The target is the bacterial heat shock protein HspR, a transcriptional regulator of the MerR family.

Target sequence: MSHPIEYYEPVFTIGTIAKKIGVAVQTIRMYEQEGLIIPYKTETGRRMYSLFDLDRLACIRRMITEEGINIQGIKRIFSFIPCWEFKGGLDNDCLSCPAYYDALGPCWSLRNKGEKCLTEDCRQCEVYRLDFHCNKLKSVIFGHDDKHKEQK

Starting binder, a 92-residue helical minibinder: SLRKLTKREEFDQKELVGNWFVDNEEELAAKLVEAAPGDASAEELKAILYGITGEKVLEMAGGDPALLVAARESAKFSVDDIVYEVLDERMQ

Predicted complex (target, then binder):
């Protein structure tokens, strides 16, 4: 983990996070519905967001508003994340997983994942939590460069 | 028939409504608790909160029916959040 625990602590309401990003609350809910973000949900189901969520949303907004990538394009980019590289390598469970053979959307949106990921809390998963600095999408898709990203 | 809003108009109206709910979240939750039975369902709480906020949502649309549609769409998501805030509080 390259960030302090407070970075992942869900402290913002949907209204507050929407205001910080400069979008309508409905836009945040649409991003969730499209699988771009996974909010923390309280026992009753109230959505709460962290600083991590804020950074992720800012990256998504930059892709849409500055880079001209629509929602379907972002989902496709996320579908190319080589999740097996972060989850102990490509095995028979991965070979039969839709995330590997189908590549239609992000693995955390799939309902019939391979068995090793079925019980995973995707919000906590290293694959979902990849630090997607928007200027590093190529590195994420094709692997990390030899100069390991300096994270403190 | 309703005029078609530009994307800018739609976003601005929805943001205006959402920001009003954020700025008044604590007061609206308190009004909802005061007005609602202690055993009210999520659906009942939503209906009551729509009643509490309806006049203000209408006002924020400034008499433009197209803006009112956008305002009500935005309000749905904010009402949902406040209802779950009240449900969370009742569980404690």
């Amino acid at each position: 983990m390259s960030h302090p625990i407070e970075y992942y602590e869900p402290v913002f309401t949907i209204g507050t996070i929407a205001k910080k990003i400069g979008v309508a609350v409905q836009t945040i809910r649409m991003y969730e519905q499209e699988g771009l973000i996974i909010p923390y949900k309280t026992e009753t189901g109230r959505r709460m967001y962290s600083l991590f969520d804020l950074d992720r949303l800012a990256c998504i907004r930059r892709m849409i508003t500055e880079e001209g990538i629509n929602i379907q394009g972002i989902k496709r980019i996320f579908s190319f994340i080589p999740c097996w590289e972060f989850k102990g390598g490509l095995d028979n469970d991965c070979l039969s997983c839709p995330a590997y053979y189908d590549a239609l959307g992000p693995c955390w949106s799939l309902r019939n994942k391979g068995e090793k990921c079925l019980t995973e809390d995707c919000r906590q998963c290293e694959v979902y939590r990849l630090d997607f600095h928007c200027n590093k999408l190529k590195s994420v898709i094709f692997g990390h460069d030899d100069k390991h990203k300096e994270q403190k | 028939s309703l005029r078609k809003l530009t994307k800018r108009e739609e976003f601005d109206q929805k943001e205006l409504v959402g920001n009003w709910f954020v700025d008044n979240e604590e007061e609206l939750a308190a009004k909802l608790v005061e007005a609602a039975p202690g055993d009210a369902s999520a659906e009942e709480l939503k209906a009551i909160l729509y009643g509490i906020t309806g006049e203000k949502v209408l006002e924020m649309a400034g008499g433009d029916p197209a803006l009112l549609v956008a305002a009500r769409e935005s309000a749905k998501f904010s009402v949902d959040d406040i209802v779950y805030e009240v449900l969370d509080e009742r569980m404690q």

The site on HspR combines a helical surface, including Val25, Gln26 and Arg29, with a stretch of strand and loop from Thr42 to Arg47. The binder meets it with helices 1 and 3. All structures and outcomes here are computed predictions, not measurements. Each mutant changes the parent sequence, meaning the best binder so far, and is compared with it.

## Mutant 1

Q: What does F11Y+L87A do to the starting binder?

A: It scores far below the parent sequence, with no reliable binding pose. Binder Phe11 has no steady target contact, while Leu87 rests against target Thr44. Alanine may give up that packing, or the added hydroxyl may fit poorly, but the two effects cannot be separated.

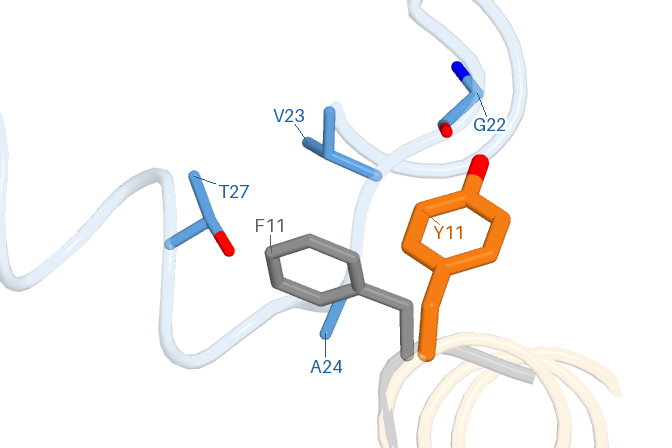
F11Y overlaid on the parent pose, with the old side chain gray, the new one orange, and target Gly22, Val23, Ala24 and Thr27 blue. In every panel, a dashed line is a polar contact in that particular model; the description keeps to bonds found in a majority of the models.

## Mutant 2

Q: How does adding a hydroxyl through F77Y fare?

A: The mutant outperforms the parent sequence in silico and replaces it. On binder helix 3, both rings lie against target Val25, Gln26 and Arg29. Tyrosine may suit these partly polar surroundings better, although no new hydrogen bond appears.

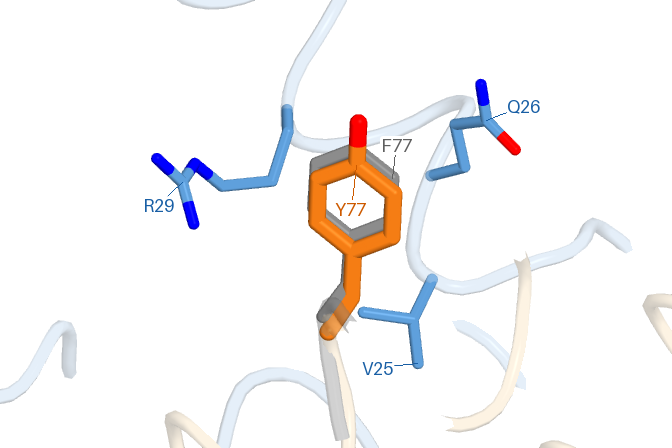
F77Y beside target Val25, Gln26 and Arg29.

## Mutant 3

Q: What follows from F11R+N19S+E73Q+Y84D?

A: This set is expected to reduce affinity sharply, and its placement on HspR is uncertain. In the parent, binder Phe11 touches target Val23, Asn19 meets target Lys19, Glu73 grazes target Gln26, and Tyr84 covers target Thr44 and Arg46. Trading two aromatic rings for charged groups plausibly removes useful packing.

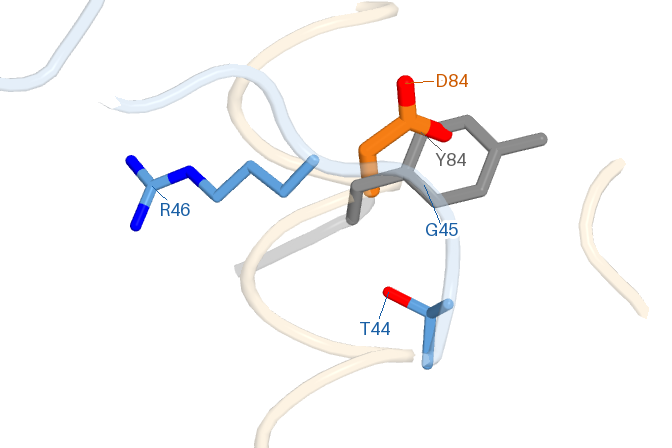
Y84D overlaid on the parent pose, near target Thr44, Gly45 and Arg46.

## Mutant 4

Q: What happens with the neighboring changes Y77W+S78D?

A: The pair scores far above the parent sequence and is carried forward. The pose shifts, and binder Trp77 lies against target Arg29, Glu32, Gln33 and Arg47. Where Ser78 only brushed target Val25, Asp78 forms a salt bridge with target Arg29. A broad indole and a carboxylate both suit an arginine-rich surface, so either or both may contribute.

Helix 1 also adjusts. Binder Phe11 moves from target Val23 to Gln26, Thr27 and Met30, while binder Lys14 loses its hydrogen bond to target Gln26 and binder Asp23 its salt bridge to target Lys19.

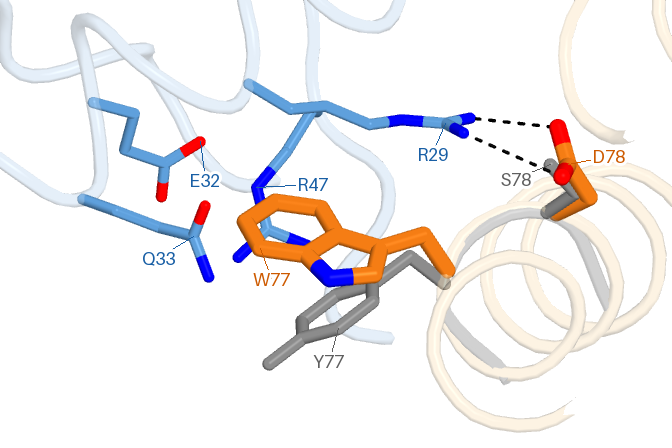
Y77W+S78D with the old binder overlaid on the new pose, near target Arg29, Glu32, Gln33 and Arg47.

## Mutant 5

Q: What is the effect of W77S?

A: It is predicted to destabilize the complex severely, and no dependable pose emerges. Serine is much too small to span target Arg29, Glu32, Gln33 and Arg47 as the indole does. This lone change points to binder Trp77 as an anchor.

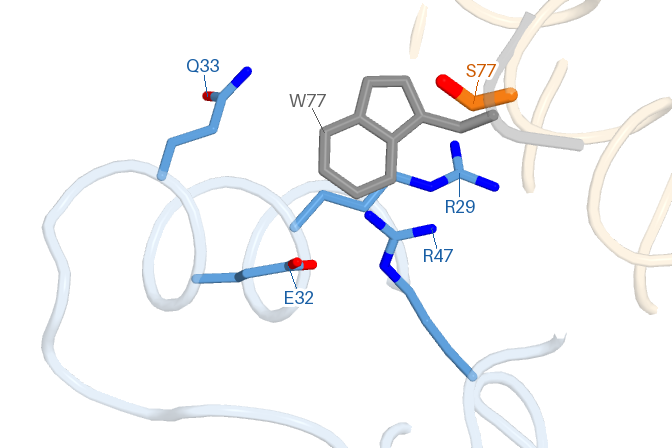
W77S beside target Arg29, Glu32, Gln33 and Arg47.

## Mutant 6

Q: How does the shorter acid of E15D compare?

A: It underperforms in silico. Binder Glu15 sits against target Ala24, whereas Asp15 only skims Ala24, Val25 and Gln26. Binder Val22 also loses contact with target Val25. Since the charge is unchanged, reach seems to matter here.

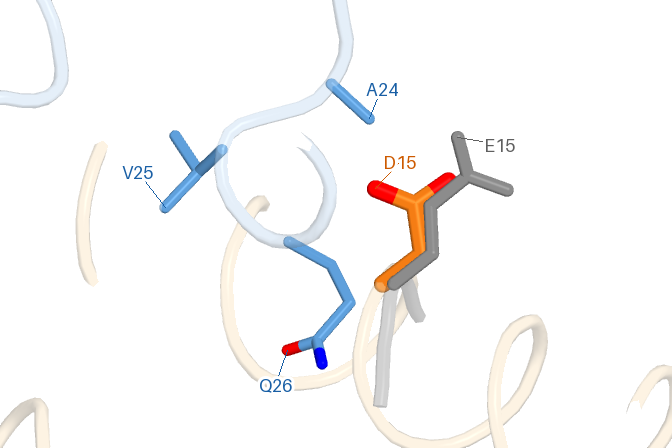
E15D beside target Ala24, Val25 and Gln26.

## Mutant 7

Q: Where does E15L+S74G+E85Q+L87I land?

A: It scores far below the parent sequence, without a convincing bound arrangement. In the parent, binder Glu15 contacts target Ala24, Ser74 lightly touches target Gln26 and Arg29, Glu85 pairs with target Arg46, and Leu87 meets target Thr44. Glutamine cannot keep the salt bridge and glycine may loosen helix 3, but no single cause is isolated.

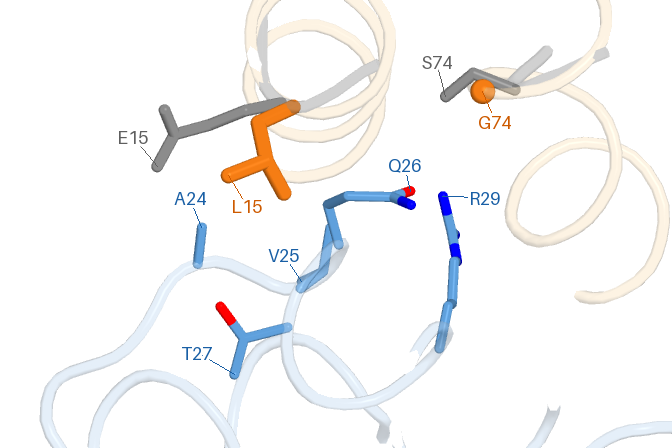
E15L+S74G overlaid on the parent pose, near target Ala24, Val25, Gln26, Thr27 and Arg29.

## Mutant 8

Q: What does D88M+M91H do at the end of helix 3?

A: It is expected to reduce affinity greatly. Binder Asp88 hydrogen-bonds to target Thr42 and Thr44, while Met88 merely leans on Thr42. His91 loses the faint contact of binder Met91 with target Glu43 and Thr44. The missing hydrogen bonds are the likelier cost, since a carboxylate is a good partner for threonine hydroxyls.

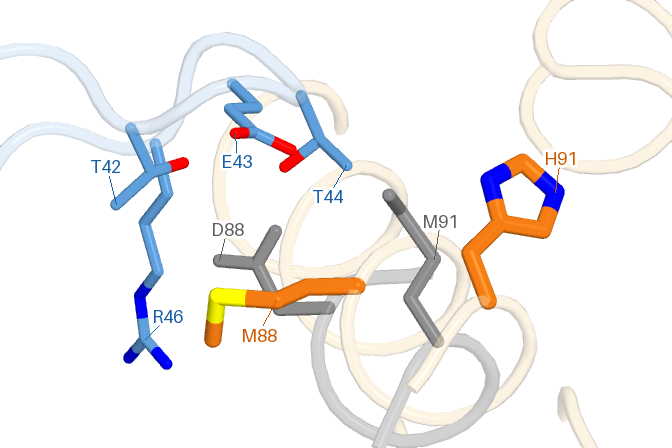
D88M+M91H beside target Thr42, Glu43, Thr44 and Arg46.

## Mutant 9

Q: How does A42K+V69P+E85R+V86I perform?

A: It is predicted to stabilize the complex, and all four changes enter the parent sequence. Binder positions 42, 69 and 86 make no steady target contact before or after. Arg85 still lies along target Arg46 but gives up the salt bridge of Glu85.

Meanwhile, binder Asp81 gains packing and a backbone hydrogen bond with target Arg46, Glu15 reaches target Gln26, and Phe11 leaves target Thr27. Better seating of Asp81 may outweigh the lost charge pair, though which change brings it about is unclear.

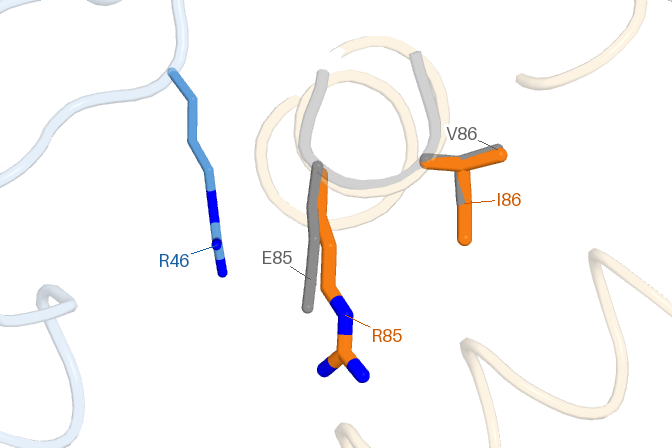
E85R+V86I beside target Arg46.

## Mutant 10

Q: What comes of E25R+Y84F?

A: The mutant underperforms by a wide margin in silico. Binder Glu25 forms a salt bridge with target Arg46, whereas Arg25 puts positive charge near target Arg29. Binder Arg85 now sits close to the like charge of target Arg46, and Asp81 loses its packing and backbone hydrogen bond there. Binder Phe84 keeps the tyrosine's contacts, so the charge reversal is the stronger suspect.

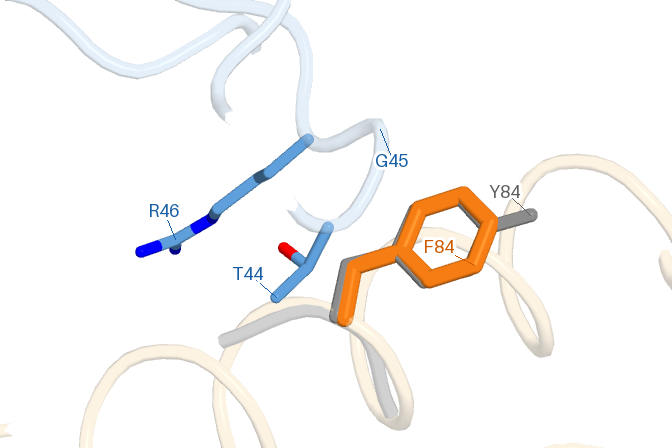
Y84F beside target Thr44, Gly45 and Arg46.

## Mutant 11

Q: What happens when W77R introduces a long, charged side chain?

A: It scores far below the parent sequence and cannot be placed with confidence. The patch under binder Trp77 includes target Glu32, a possible partner for arginine, but also Arg29 and Arg47, which could repel it. Together with the serine result, this suggests that the broad ring matters.

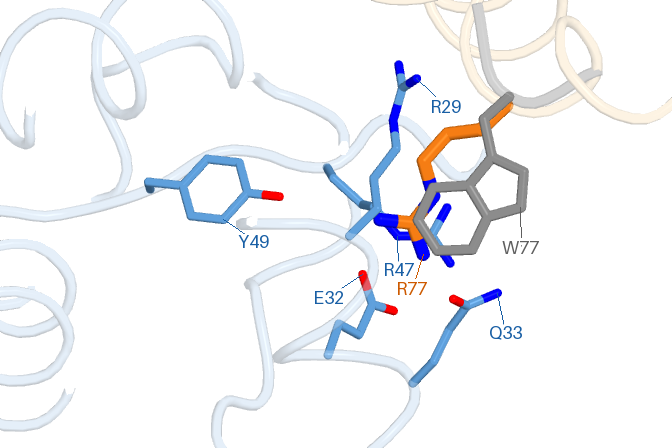
W77R overlaid on the parent pose, near target Arg29, Glu32, Gln33, Arg47 and Tyr49.

## Mutant 12

Q: How does K14N+Y84F compare?

A: The pair is expected to reduce affinity. Binder Asn14 still touches target Gln26, and Phe84 retains the backbone hydrogen bond to target Thr44 and the packing from Thr44 to Arg46. The losses lie along helix 1, where binder Phe11, Glu15 and Val22 let go of target Met30, Gln26 and Val25, respectively. Either change could be nudging that helix.

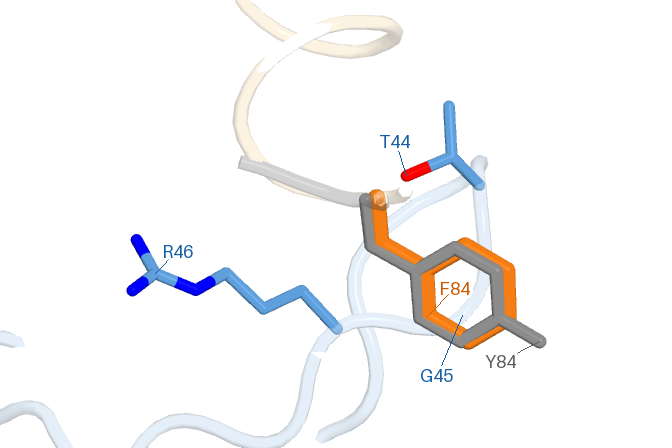
Y84F with target Thr44, Gly45 and Arg46.

## Mutant 13

Q: What is the result of D78S+L87M?

A: It scores about level with the parent sequence, which is kept. Binder Ser78 replaces the salt bridge to target Arg29 with a hydrogen bond, and binder Ser74 adds another. Met87 rests on target Thr44 as leucine does. Neutral polar partners can apparently satisfy this arginine too.

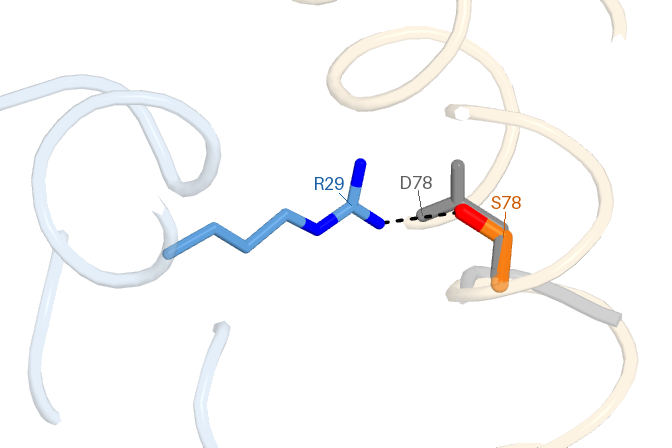
D78S beside target Arg29.

## Mutant 14

Q: What does W77M+D81V+L87Q+D88S do along helix 3?

A: It is predicted to destabilize the complex greatly, leaving no trustworthy pose. The binder gives up the Trp77 ring and the Asp81 salt bridge to target Arg46, and alters the side chains facing target Thr42 and Thr44. Several footholds probably weaken at once.

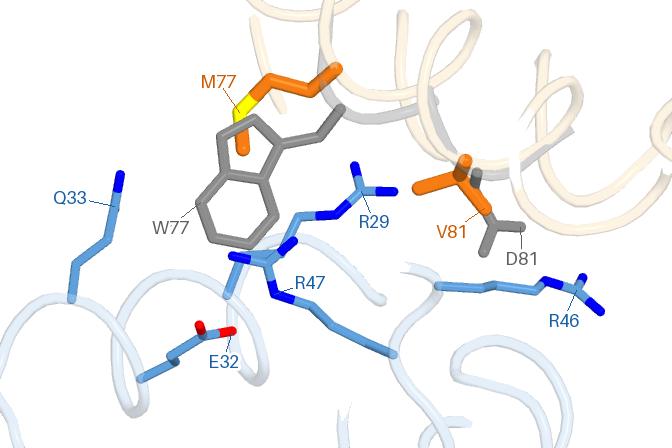
W77M+D81V overlaid on the parent pose, near target Arg29, Glu32, Gln33, Arg46 and Arg47.

## Mutant 15

Q: How does the charge reversal R85D fare?

A: In silico, it underperforms heavily. Binder Asp85 touches target Arg46 but forms no salt bridge. Binder Asp81 gains one with target Arg29, Phe11 regains target Thr27, and Val22 loses target Gly15. These contacts do not explain so large a drop. Earlier parents carry glutamate here, so aspartate's short reach or low helix propensity may matter more than its charge.

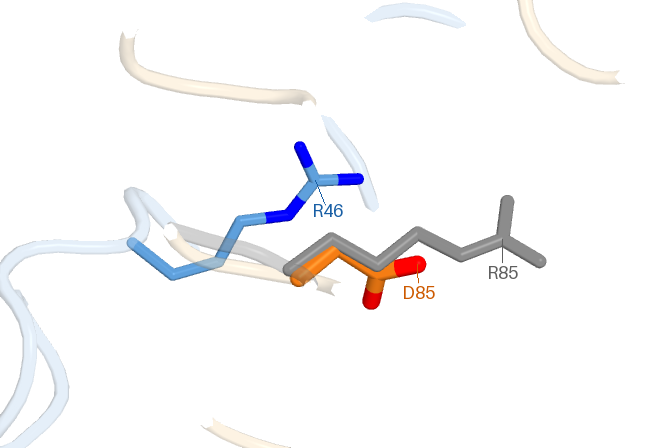
R85D beside target Arg46.

## Mutant 16

Q: What follows from N19S+E25K+L87K+M91S?

A: The combination is expected to reduce affinity steeply, and no clear pose is found. In the parent, binder Asn19 grazes target Ala24 and Val25, Glu25 pairs with target Arg46, Leu87 contacts target Thr44, and Met91 contacts target Glu43. Removing an acid and adding two lysines probably suits this arginine-rich site poorly.

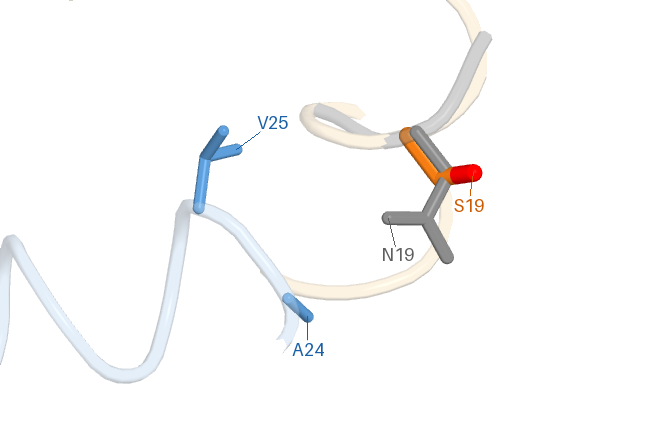
N19S overlaid on the parent pose, near target Ala24 and Val25.

## Mutant 17

Q: Where does Y84N+R85E land?

A: It scores below the parent sequence. Binder Asn84 adds a hydrogen bond to the backbone of target Thr44, as does binder Lys42, but position 84 no longer covers target Gly45. Binder Glu85 forms a salt bridge with target Arg46, while Asp81 abandons that residue for target Arg29. The new polar contacts apparently fail to repay the lost ring and the displaced Asp81.

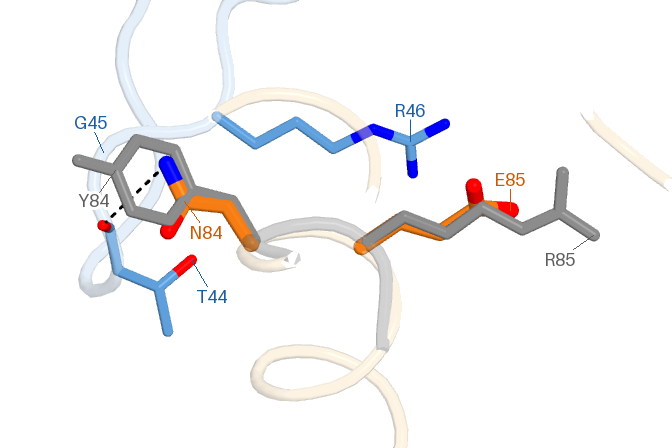
Y84N+R85E beside target Thr44, Gly45 and Arg46.

## Mutant 18

Q: What is the effect of F11Y+Y84L+R85S+D88N?

A: This mutant is predicted to destabilize the complex strongly, and its pose is unresolved. In the parent, binder Phe11 lies against target Gln26 and Met30, while Tyr84, Arg85 and Asp88 together hold target Thr42 and Thr44 to Arg46. Reduced packing and weaker hydrogen bonding there could both contribute.

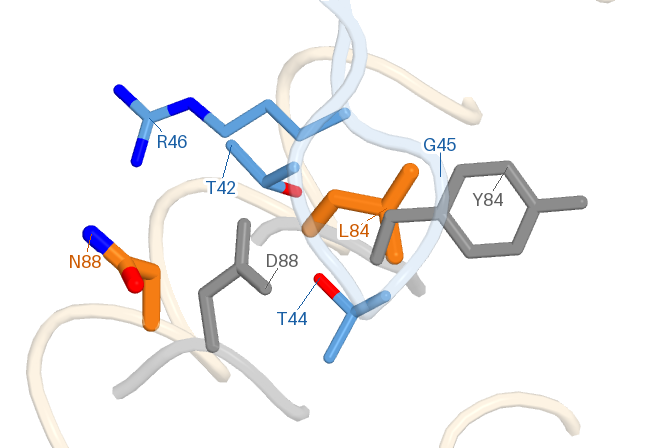
Y84L+D88N overlaid on the parent pose, near target Thr42, Thr44, Gly45 and Arg46.

## What HspR wants from a binder

The best design carries A42K+V69P+F77W+S78D+E85R+V86I. It scores far above the starting binder, and its interface is predicted with confidence.

Final sequence: SLRKLTKREEFDQKELVGNWFVDNEEELAAKLVEAAPGDASKEELKAILYGITGEKVLEMAGGDPALLPAARESAKWDVDDIVYRILDERMQ

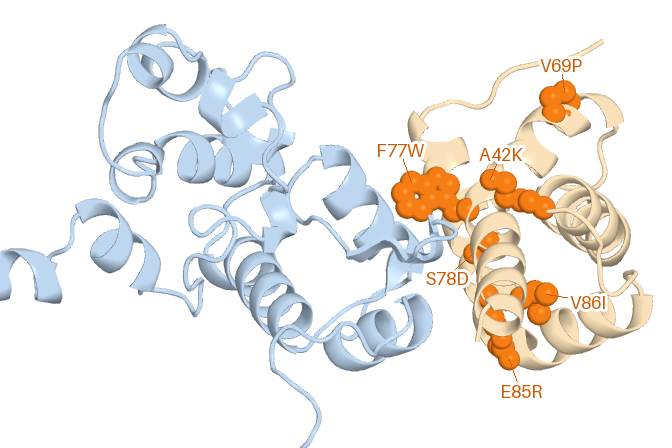
The final complex, with the target pale blue, the binder pale orange, and side chains that differ from the start as orange spheres.

On binder helix 3, the predictions favor tryptophan at position 77, spread across target Arg29, Glu32, Gln33 and Arg47, with an acid or small hydrogen-bonding residue at 78 facing target Arg29. They also favor Asp81 paired with target Arg46, Tyr84 over target Thr44 to Arg46, and Asp88 bonded to target Thr42 and Thr44. A long side chain at 85 and leucine or methionine at 87 complete this face.

On binder helix 1, the favored arrangement keeps Phe11, Lys14, Glu15 and Val22 against the target's helical surface, with Glu25 as a second acid for target Arg46. Only positions 15, 77 and 85 are tested singly, so the other preferences are less certain.

The predictions disfavor serine or arginine at 77 and aspartate at 15 or 85. Combinations that put a positive charge at 25, or replace Tyr84 or Asp88, also score lower. An added salt bridge is no guarantee of a predicted gain, so judge each change by what happens to the neighboring contacts as well.